Biochemist: What are we starting from, and how does it sit?

Structural biologist: The target is an asparaginase from Xanthomonas, possibly just one domain of it, and the design is a 63-residue minibinder. The structures are computed, and every effect on binding is a prediction drawn from them, not a measurement.

Target sequence: MEDLLIVTTGGTIDKIYFDDKSDYQIGDPQIGQILKELGVTFRFTVIPIIRKDSLHITQEDRELIRATIQAQPARQVLITHGTDSMVETGKVLQSIADKTIVMTGALNPARFRGSDAEFNIGCAVGAVQTLPAGVYIAMNGRIWNPETVRKNVAANRFEPV

Starting design: SRPKRMMKKVAKVLFNNDKATAEELDEAERLLEEIIEKTEGDKEYAVLRSDAINHLPFVRRLQ

Computed backbone of the complex, before any changes:
Amino acid sequence: MEDLLIVTTGGTIDKIYFDDKSDYQIGDPQIGQILKELGVTFRFTVIPIIRKDSLHITQEDRELIRATIQAQPARQVLITHGTDSMVETGKVLQSIADKTIVMTGALNPARFRGSDAEFNIGCAVGAVQTLPAGVYIAMNGRIWNPETVRKNVAANRFEPV
Amino acid sequence: SRPKRMMKKVAKVLFNNDKATAEELDEAERLLEEIIEKTEGDKEYAVLRSDAINHLPFVRRLQ
Repeated sequence: MEDLLIVTTGGTIDKIYFDDKSDYQIGDPQIGQILKELGVTFRFTVIPIIRKDSLHITQEDRELIRATIQAQPARQVLITHGTDSMVETGKVLQSIADKTIVMTGALNPARFRGSDAEFNIGCAVGAVQTLPAGVYIAMNGRIWNPETVRKNVAANRFEPV
Repeated sequence: SRPKRMMKKVAKVLFNNDKATAEELDEAERLLEEIIEKTEGDKEYAVLRSDAINHLPFVRRLQ
């Protein structure tokens, strides 16, 4: 496994609810602390470039994500992203060659006990070191192709197109 | 705002849900259902509504 680049964009995985002055906000990226506390043996670098819910991510934001990744020498990349527009960003990233890029996120904040966040991160870490060059989504215990998956909002899950 | 205060109550239950009572989980479910209903079509609360939809199945699995 090479050194892992982690790019963070916000989303529910990083959501904070318990500030007396702020009822509801995206906090600092949680993935770095999660991996450190779990004692992973690979090196990683976290670049927090966006702090948005995916409903607010624009095409300009998606281009910034793409350009940031393209500019890095890393060949193994993990992205944390809100789930509602994760597929749209995954499609933009398809233009990147010679990198294994795995996107993930969470339906519940990482701070909630029993959140899906840690599980999804584990699936993404496993996928990023084993899959060929390409763009993937790790959600719901599955590894998806962004071109053939959708988020079913009513069912609260990712499923085949 | 009231939808945000309701979500804060839900989040307090879910943060340490291993210590939540059945009554607290029932209240969290009720609050999430109310948030989803009352914020339908309201762009100001689109993100809050999306999170409530995501949390509802999580609460139901804890029950």

The binder meets a loop-rich surface with its first and third helices. On helix 1, Met7, Ala11, Leu14 and Phe15 lie against the target's Tyr17, Phe18, Arg111 and Phe112. In the following loop, Asn17 and Asp18 engage the target's Arg113. From helix 3, Asp51, Asn54 and His55 make polar contacts, while Phe58 rests against the target's Asn108, Phe112 and Gly114.

Biochemist: Does the first step, I53L, make this a weaker binder?

Structural biologist: Not weaker, just equivalent in the prediction. On helix 3, isoleucine and leucine alike only graze the target's Val153 and Asn156, so moving the branch point probably matters little. The starting design remains the current lead.

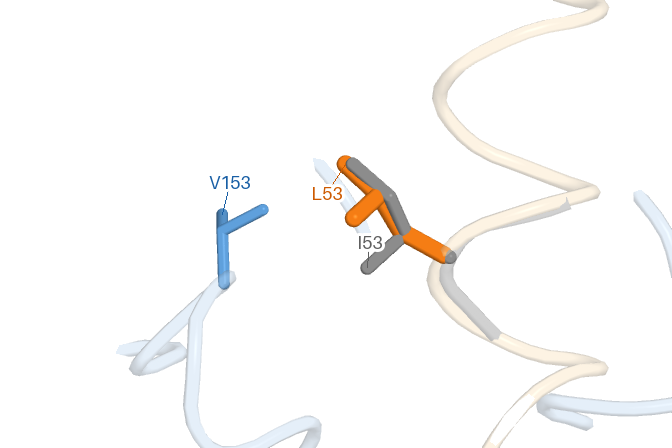
Close-up of I53L near the target's Val153, with the old side chain gray, the new one orange and target residues blue. Throughout, dashed lines are the polar contacts of just the one model drawn; only those that persist from model to model count as bonds in the text.

Biochemist: Is M6Q likely to gain or lose affinity?

Structural biologist: Likely neither; predicted affinity holds. Position 6 is on helix 1, but neither methionine nor the more polar glutamine keeps up any contact with the target. The lead is unchanged.

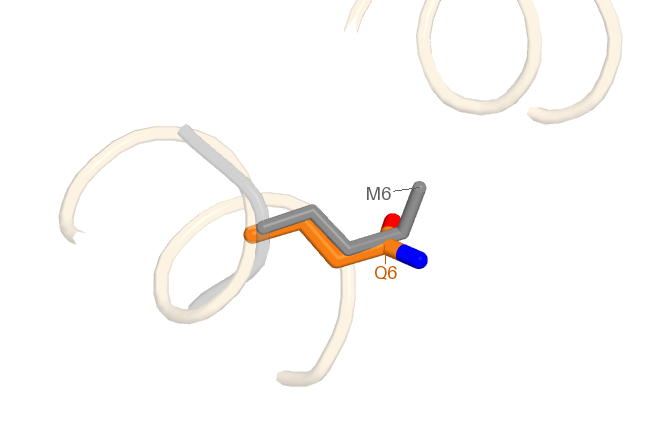
Close-up of M6Q, with no target residue near enough to be drawn.

Biochemist: Does F15V make the binder stick better?

Structural biologist: Yes, it improves predicted binding. Phe15, on helix 1, lies against the target's Phe18 and Arg111. Valine leans on the target's Phe112 instead and keeps the main-chain hydrogen bond with Arg113. A compact hydrophobic group may fit more easily beside that loop. This becomes the current lead.

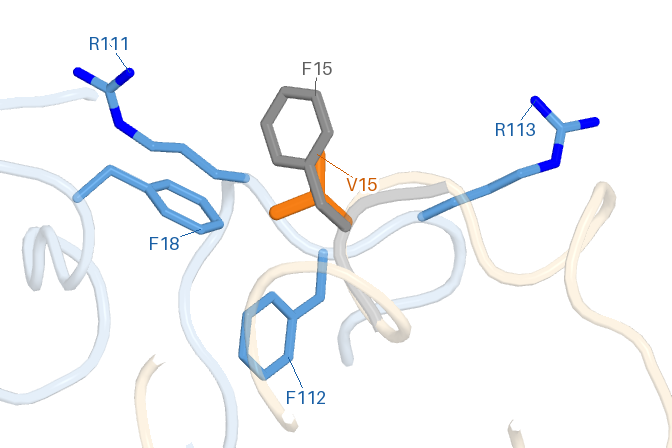
Close-up of F15V with the target's Phe18, Arg111, Phe112 and Arg113.

Biochemist: In what direction, if any, does K12E move binding?

Structural biologist: Predicted binding stays put. Lys12, on helix 1, has no lasting contact with the target. Glutamate comes near the target's Asp19, but any repulsion between the two acids seems to cost little. The change is not kept at this step.

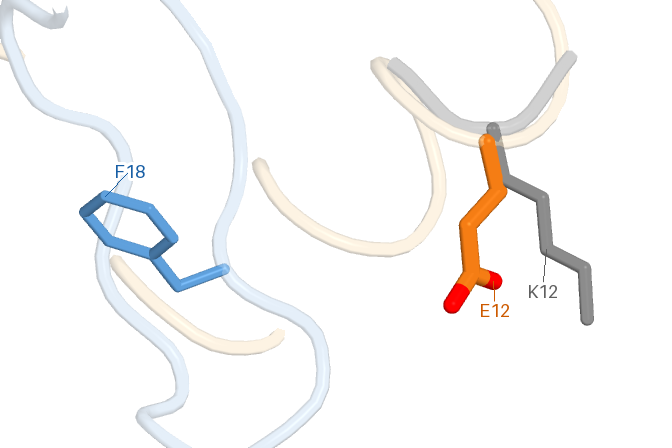
Close-up of K12E with the target's Phe18.

Biochemist: How does M7S fare against the current lead?

Structural biologist: It fares far worse in the models. Met7 reaches from helix 1 to the target's Tyr17, while serine only brushes the target's Tyr24. Other contacts go too, including binder Ala11 against target Phe112. The long, nonpolar side chain probably helps seat the helix, so it stays.

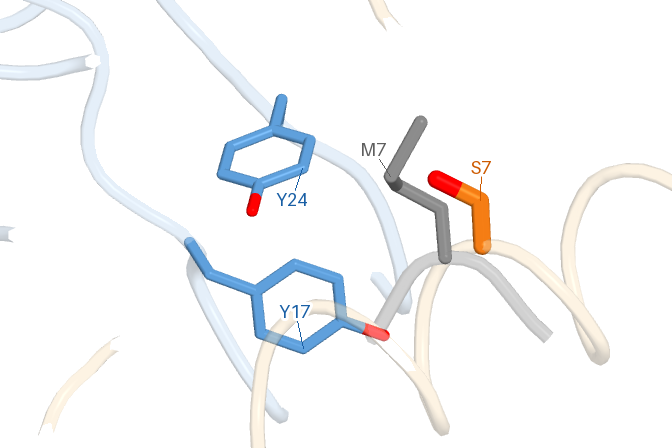
Close-up of M7S with the target's Tyr17 and Tyr24.

Biochemist: Does N54I make the association less stable?

Structural biologist: Yes, it is predicted to be much less stable. Asn54, on helix 3, touches the target's Leu107, hydrogen-bonds to Lys151 and has a backbone hydrogen bond with Asn156. Isoleucine merely skims these residues, and the binder's Asp51 and His55 lose hydrogen bonds to the target's Thr12 and Asn108. A nonpolar group seems ill suited to this polar network, and the change is dropped.

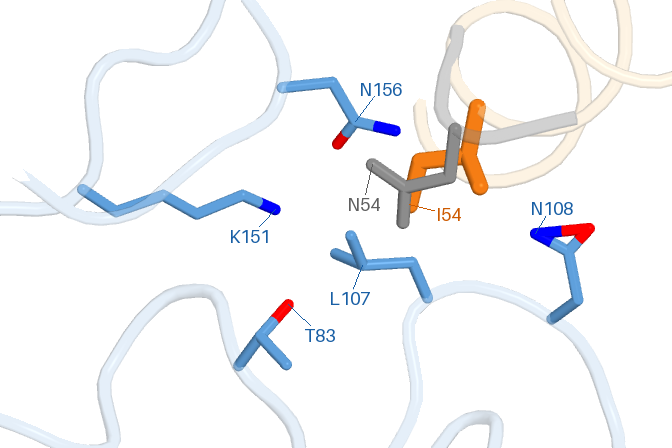
Close-up of N54I with the target's Thr83, Leu107, Asn108, Lys151 and Asn156.

Biochemist: Would N17H weaken the binder?

Structural biologist: Yes, predicted binding is far weaker. In the binder's loop, both asparagine and histidine touch the target's Arg113 and hydrogen-bond to its backbone, so the contacts don't explain the loss. Asn17 stays.

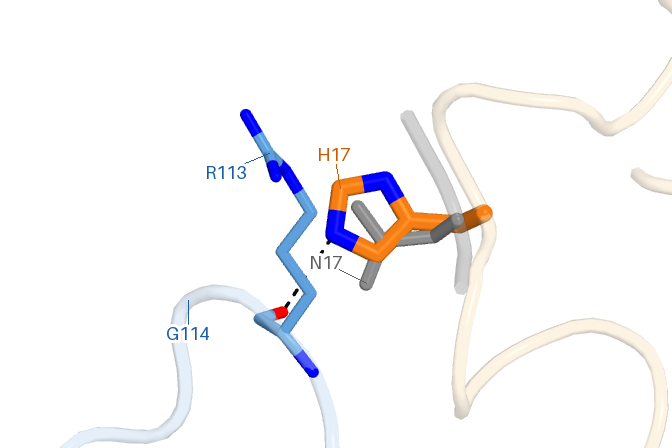
Close-up of N17H with the target's Arg113 and Gly114.

Biochemist: Should we expect a gain or a loss of affinity from N54L?

Structural biologist: A predicted loss. Leucine settles against the target's Thr12, giving up asparagine's contacts with Leu107, Lys151 and Asn156. The binder's Asp51 and His55 lose the same hydrogen bonds as with isoleucine. Similar size apparently cannot make up for the missing polar group, so the lead stands.

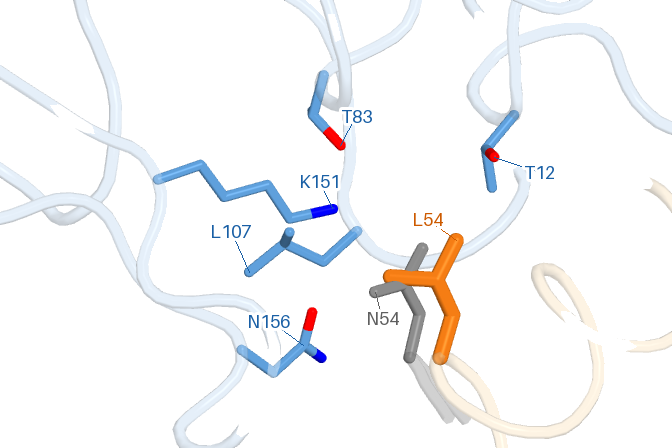
Close-up of N54L with the target's Thr12, Thr83, Leu107, Lys151 and Asn156.

Biochemist: Does N54Y give a better grip on the target?

Structural biologist: No, it makes predicted binding much worse. Tyrosine does hydrogen-bond to the target's Asp84 and Lys151, but it leaves Leu107. The binder's Asp51, His55 and Pro57 also lose contacts with the target's Thr12, Asn108 and Asn156, respectively. I infer that the ring is too bulky, even with a polar tip. It is not kept.

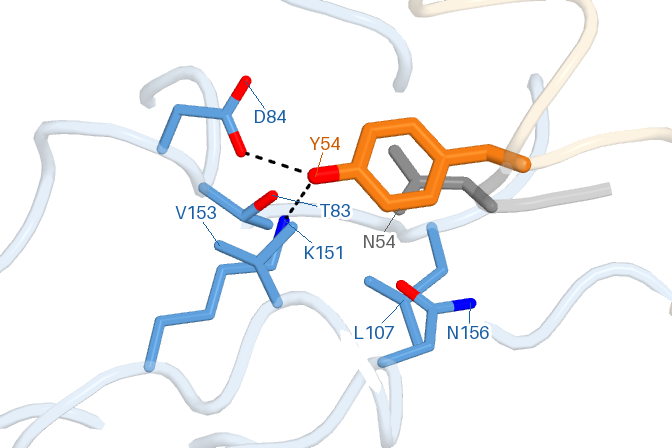
Close-up of N54Y with the target's Thr83, Asp84, Leu107, Lys151, Val153 and Asn156.

Biochemist: Which way, if any, does F58I move binding?

Structural biologist: Sharply downward, in the prediction. Phe58, on helix 3, covers the target's Asn108, Phe112 and Gly114, and isoleucine misses Phe112. New backbone hydrogen bonds form elsewhere, but the binder's Val15, Asn17 and Asp18 each lose a contact with the target's Arg113. The flat ring may help position the binder along this loop, and it stays.

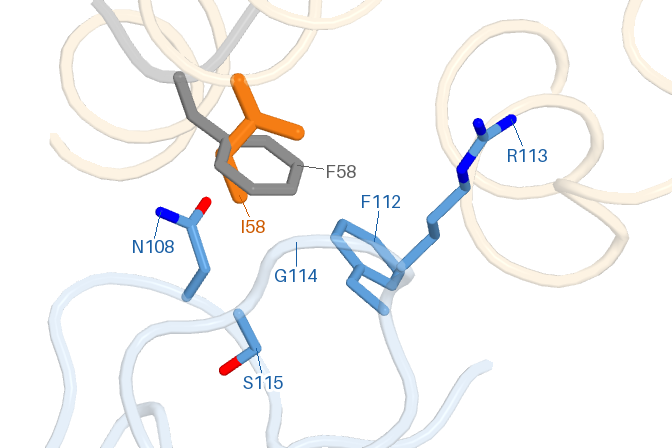
Close-up of F58I with the target's Asn108, Phe112, Arg113, Gly114 and Ser115.

Biochemist: How does N54D compare with the current lead?

Structural biologist: It fares better in the models. Aspartate has nearly the shape of asparagine, still touches the target's Leu107 and hydrogen-bonds to Asn156. The hydrogen bond to the target's Lys151 becomes a salt bridge, which plausibly outweighs having the target's negative Asp84 nearby. The current lead now carries F15V+N54D.

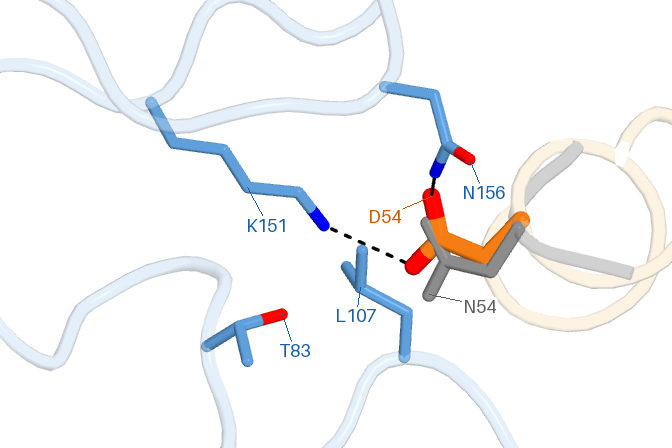
Close-up of N54D with the target's Thr83, Leu107, Lys151 and Asn156.

Biochemist: Does F58L destabilize the complex?

Structural biologist: Yes, the modelled association becomes less stable. Leucine keeps the target's Asn108 and Phe112 but loses Gly114. It is hydrophobic, yet probably a poorer match for this surface than a flat ring. The lead is unchanged.

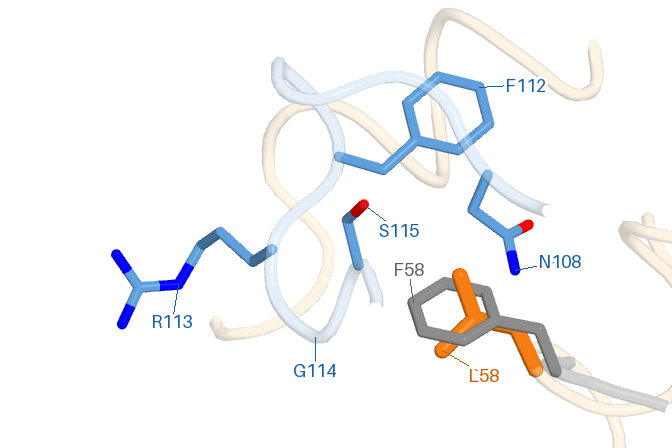
Close-up of F58L with the target's Asn108, Phe112, Arg113, Gly114 and Ser115.

Biochemist: Does M6Q+K12E+K43E make a weaker binder?

Structural biologist: Not weaker; it is predicted to be stronger, in fact. In the current lead, Lys12 just grazes the target's Tyr17, while Met6 and the loop residue Lys43 have no sustained target contact. Nor does any of the three replacements. Elsewhere, the binder's Asp51 and His55 gain contacts with the target's Tyr17, and Asp51 stops leaning on Tyr24.

The effect may be indirect, perhaps through the more negative charge. M6Q and K12E were each neutral on earlier leads and K43E has no step of its own, so no single change can take the credit. All three join the current lead.

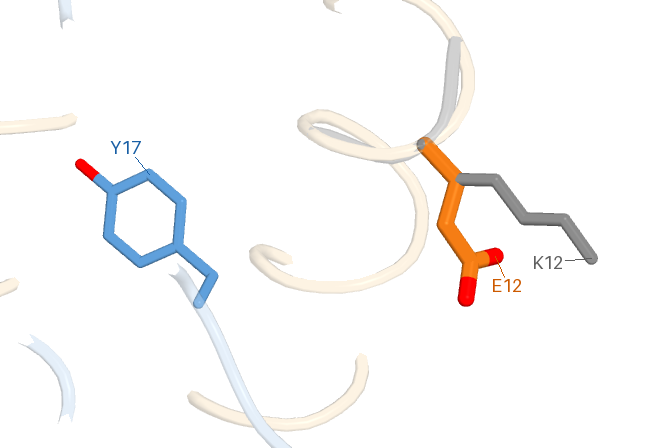
Close-up of K12E with the target's Tyr17.

Biochemist: Is affinity likely to rise or fall with F58W?

Structural biologist: It is predicted to fall steeply. Tryptophan keeps the target's Asn108, Phe112 and Gly114 and adds Ser115, so lost contacts are not the explanation. The larger ring may fit less comfortably, and Phe58 remains.

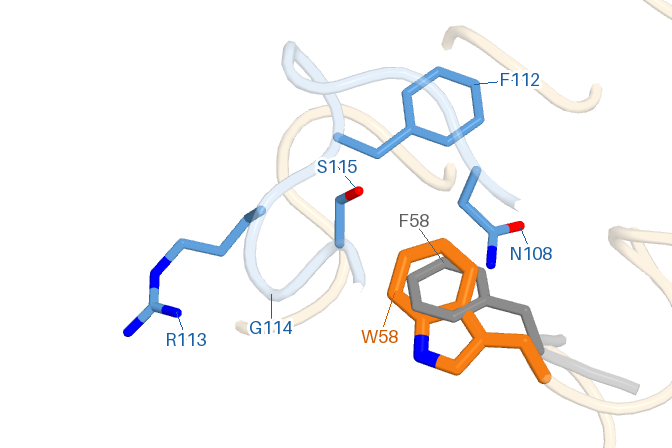
Close-up of F58W with the target's Asn108, Phe112, Arg113, Gly114 and Ser115.

Biochemist: Does L14F help the binder stick?

Structural biologist: No, predicted binding is far worse. Both side chains reach from helix 1 to the target's Phe112. Phe14 gains a main-chain hydrogen bond with the target's Arg113, but the binder's Val15 and Asn17 lose their hydrogen bonds to it, and Asp18 no longer lies against it. The extra bulk seems to shift the binder along the loop. Leu14 stays.

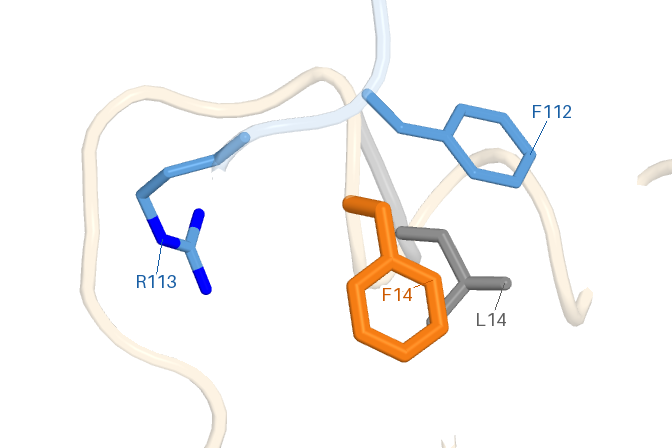
Close-up of L14F with the target's Phe112 and Arg113.

Biochemist: In what direction does F58L move binding on the current lead?

Structural biologist: Downward in the prediction, and this time by a lot. Leucine now reaches all three of phenylalanine's partners, and a few contacts appear elsewhere. However, the binder's Met7 leaves the target's Tyr17, and the target's Arg113 loses its hydrogen bond with Val15 and its salt bridge with Asp18. Touching the same residues apparently doesn't preserve the overall fit. The change is set aside.

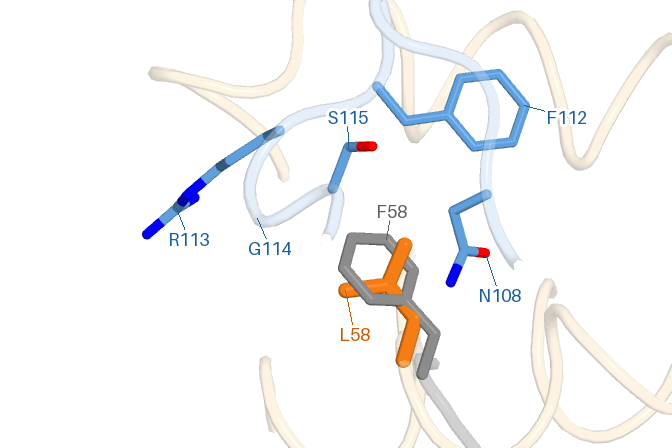
Close-up of F58L with the target's Asn108, Phe112, Arg113, Gly114 and Ser115.

Biochemist: How does P57L fare?

Structural biologist: Far worse than the current lead, as modelled. Pro57, on helix 3, sits against the target's Asn156, and leucine adds Ala155. But the binder's Asp54 loses its salt bridge to the target's Lys151 and its contact with Leu107. Proline's compact, rigid ring may shape the helix so that Asp54 can reach them. Pro57 is retained.

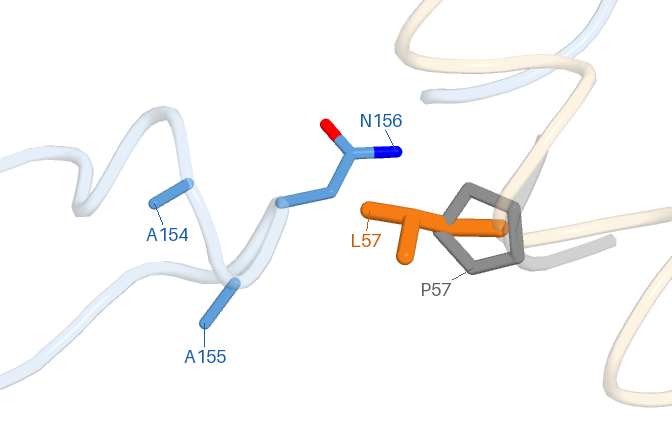
Close-up of P57L with the target's Ala154, Ala155 and Asn156.

Biochemist: Does N17W make the association less stable?

Structural biologist: Yes, much less stable by prediction. Tryptophan keeps the hydrogen bond to the backbone of the target's Arg113 and also lies against that residue, while the binder's Asp51 switches a hydrogen bond from the target's Tyr17 to Tyr24. That hardly explains so large a loss. Given the histidine result, this loop position may accommodate rings poorly. The lead stands.

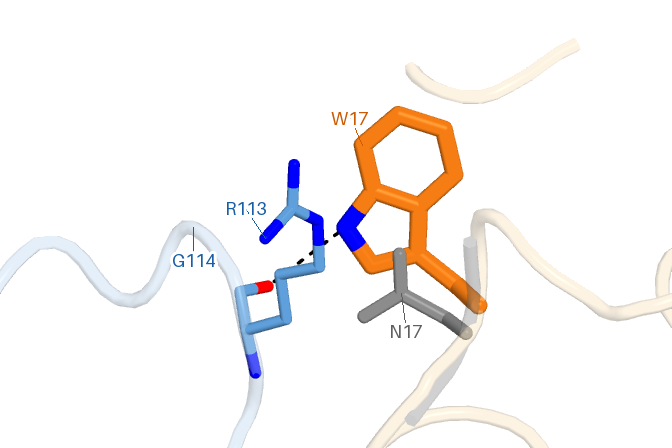
Close-up of N17W with the target's Arg113 and Gly114.

Biochemist: Which design comes out best overall?

Structural biologist: The one carrying M6Q+K12E+F15V+K43E+N54D. It is predicted to bind far better than the start, and its interface is modelled with confidence.

Final design: SRPKRQMKKVAEVLVNNDKATAEELDEAERLLEEIIEKTEGDEEYAVLRSDAIDHLPFVRRLQ

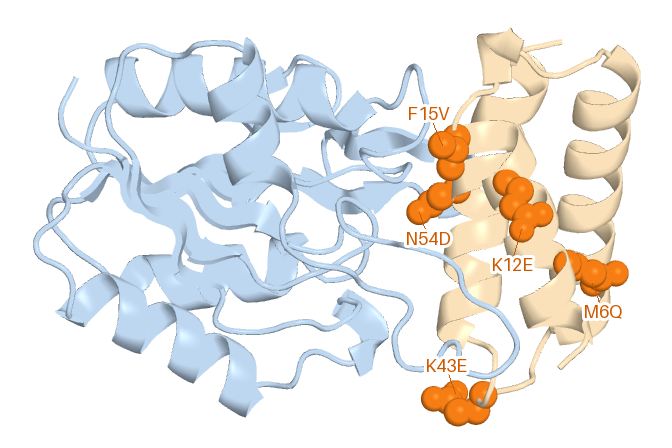
The whole final complex, with the target pale blue, the binder pale orange and the side chains that differ from the start as orange spheres.

Biochemist: So what does this target want from a binder?

Structural biologist: The predictions favor closely sized hydrophobic groups around the target's Tyr17 and Phe112: a long methionine at binder position 7, leucine at 14, a compact valine at 15 and phenylalanine at 58. They favor keeping the hold on the target's Arg113 through the backbone of Val15, a small asparagine at 17 and the salt bridge from Asp18.

On helix 3, they favor a short acidic side chain at 54, facing the target's Lys151, with proline at 57. The binder's Asp51 and His55 supply further polar contacts, though neither is varied here. Positions 6, 12 and 53 look tolerant of the changes tried, and Gln6, Glu12 and Glu43 are favored as a set.

The models argue against serine at 7, rings at 14 or 17, nonpolar or bulky groups at 54, leucine at 57, and either aliphatic or larger side chains at 58. Above all, avoid adding a local contact at the expense of those with the target's Arg113 or Lys151.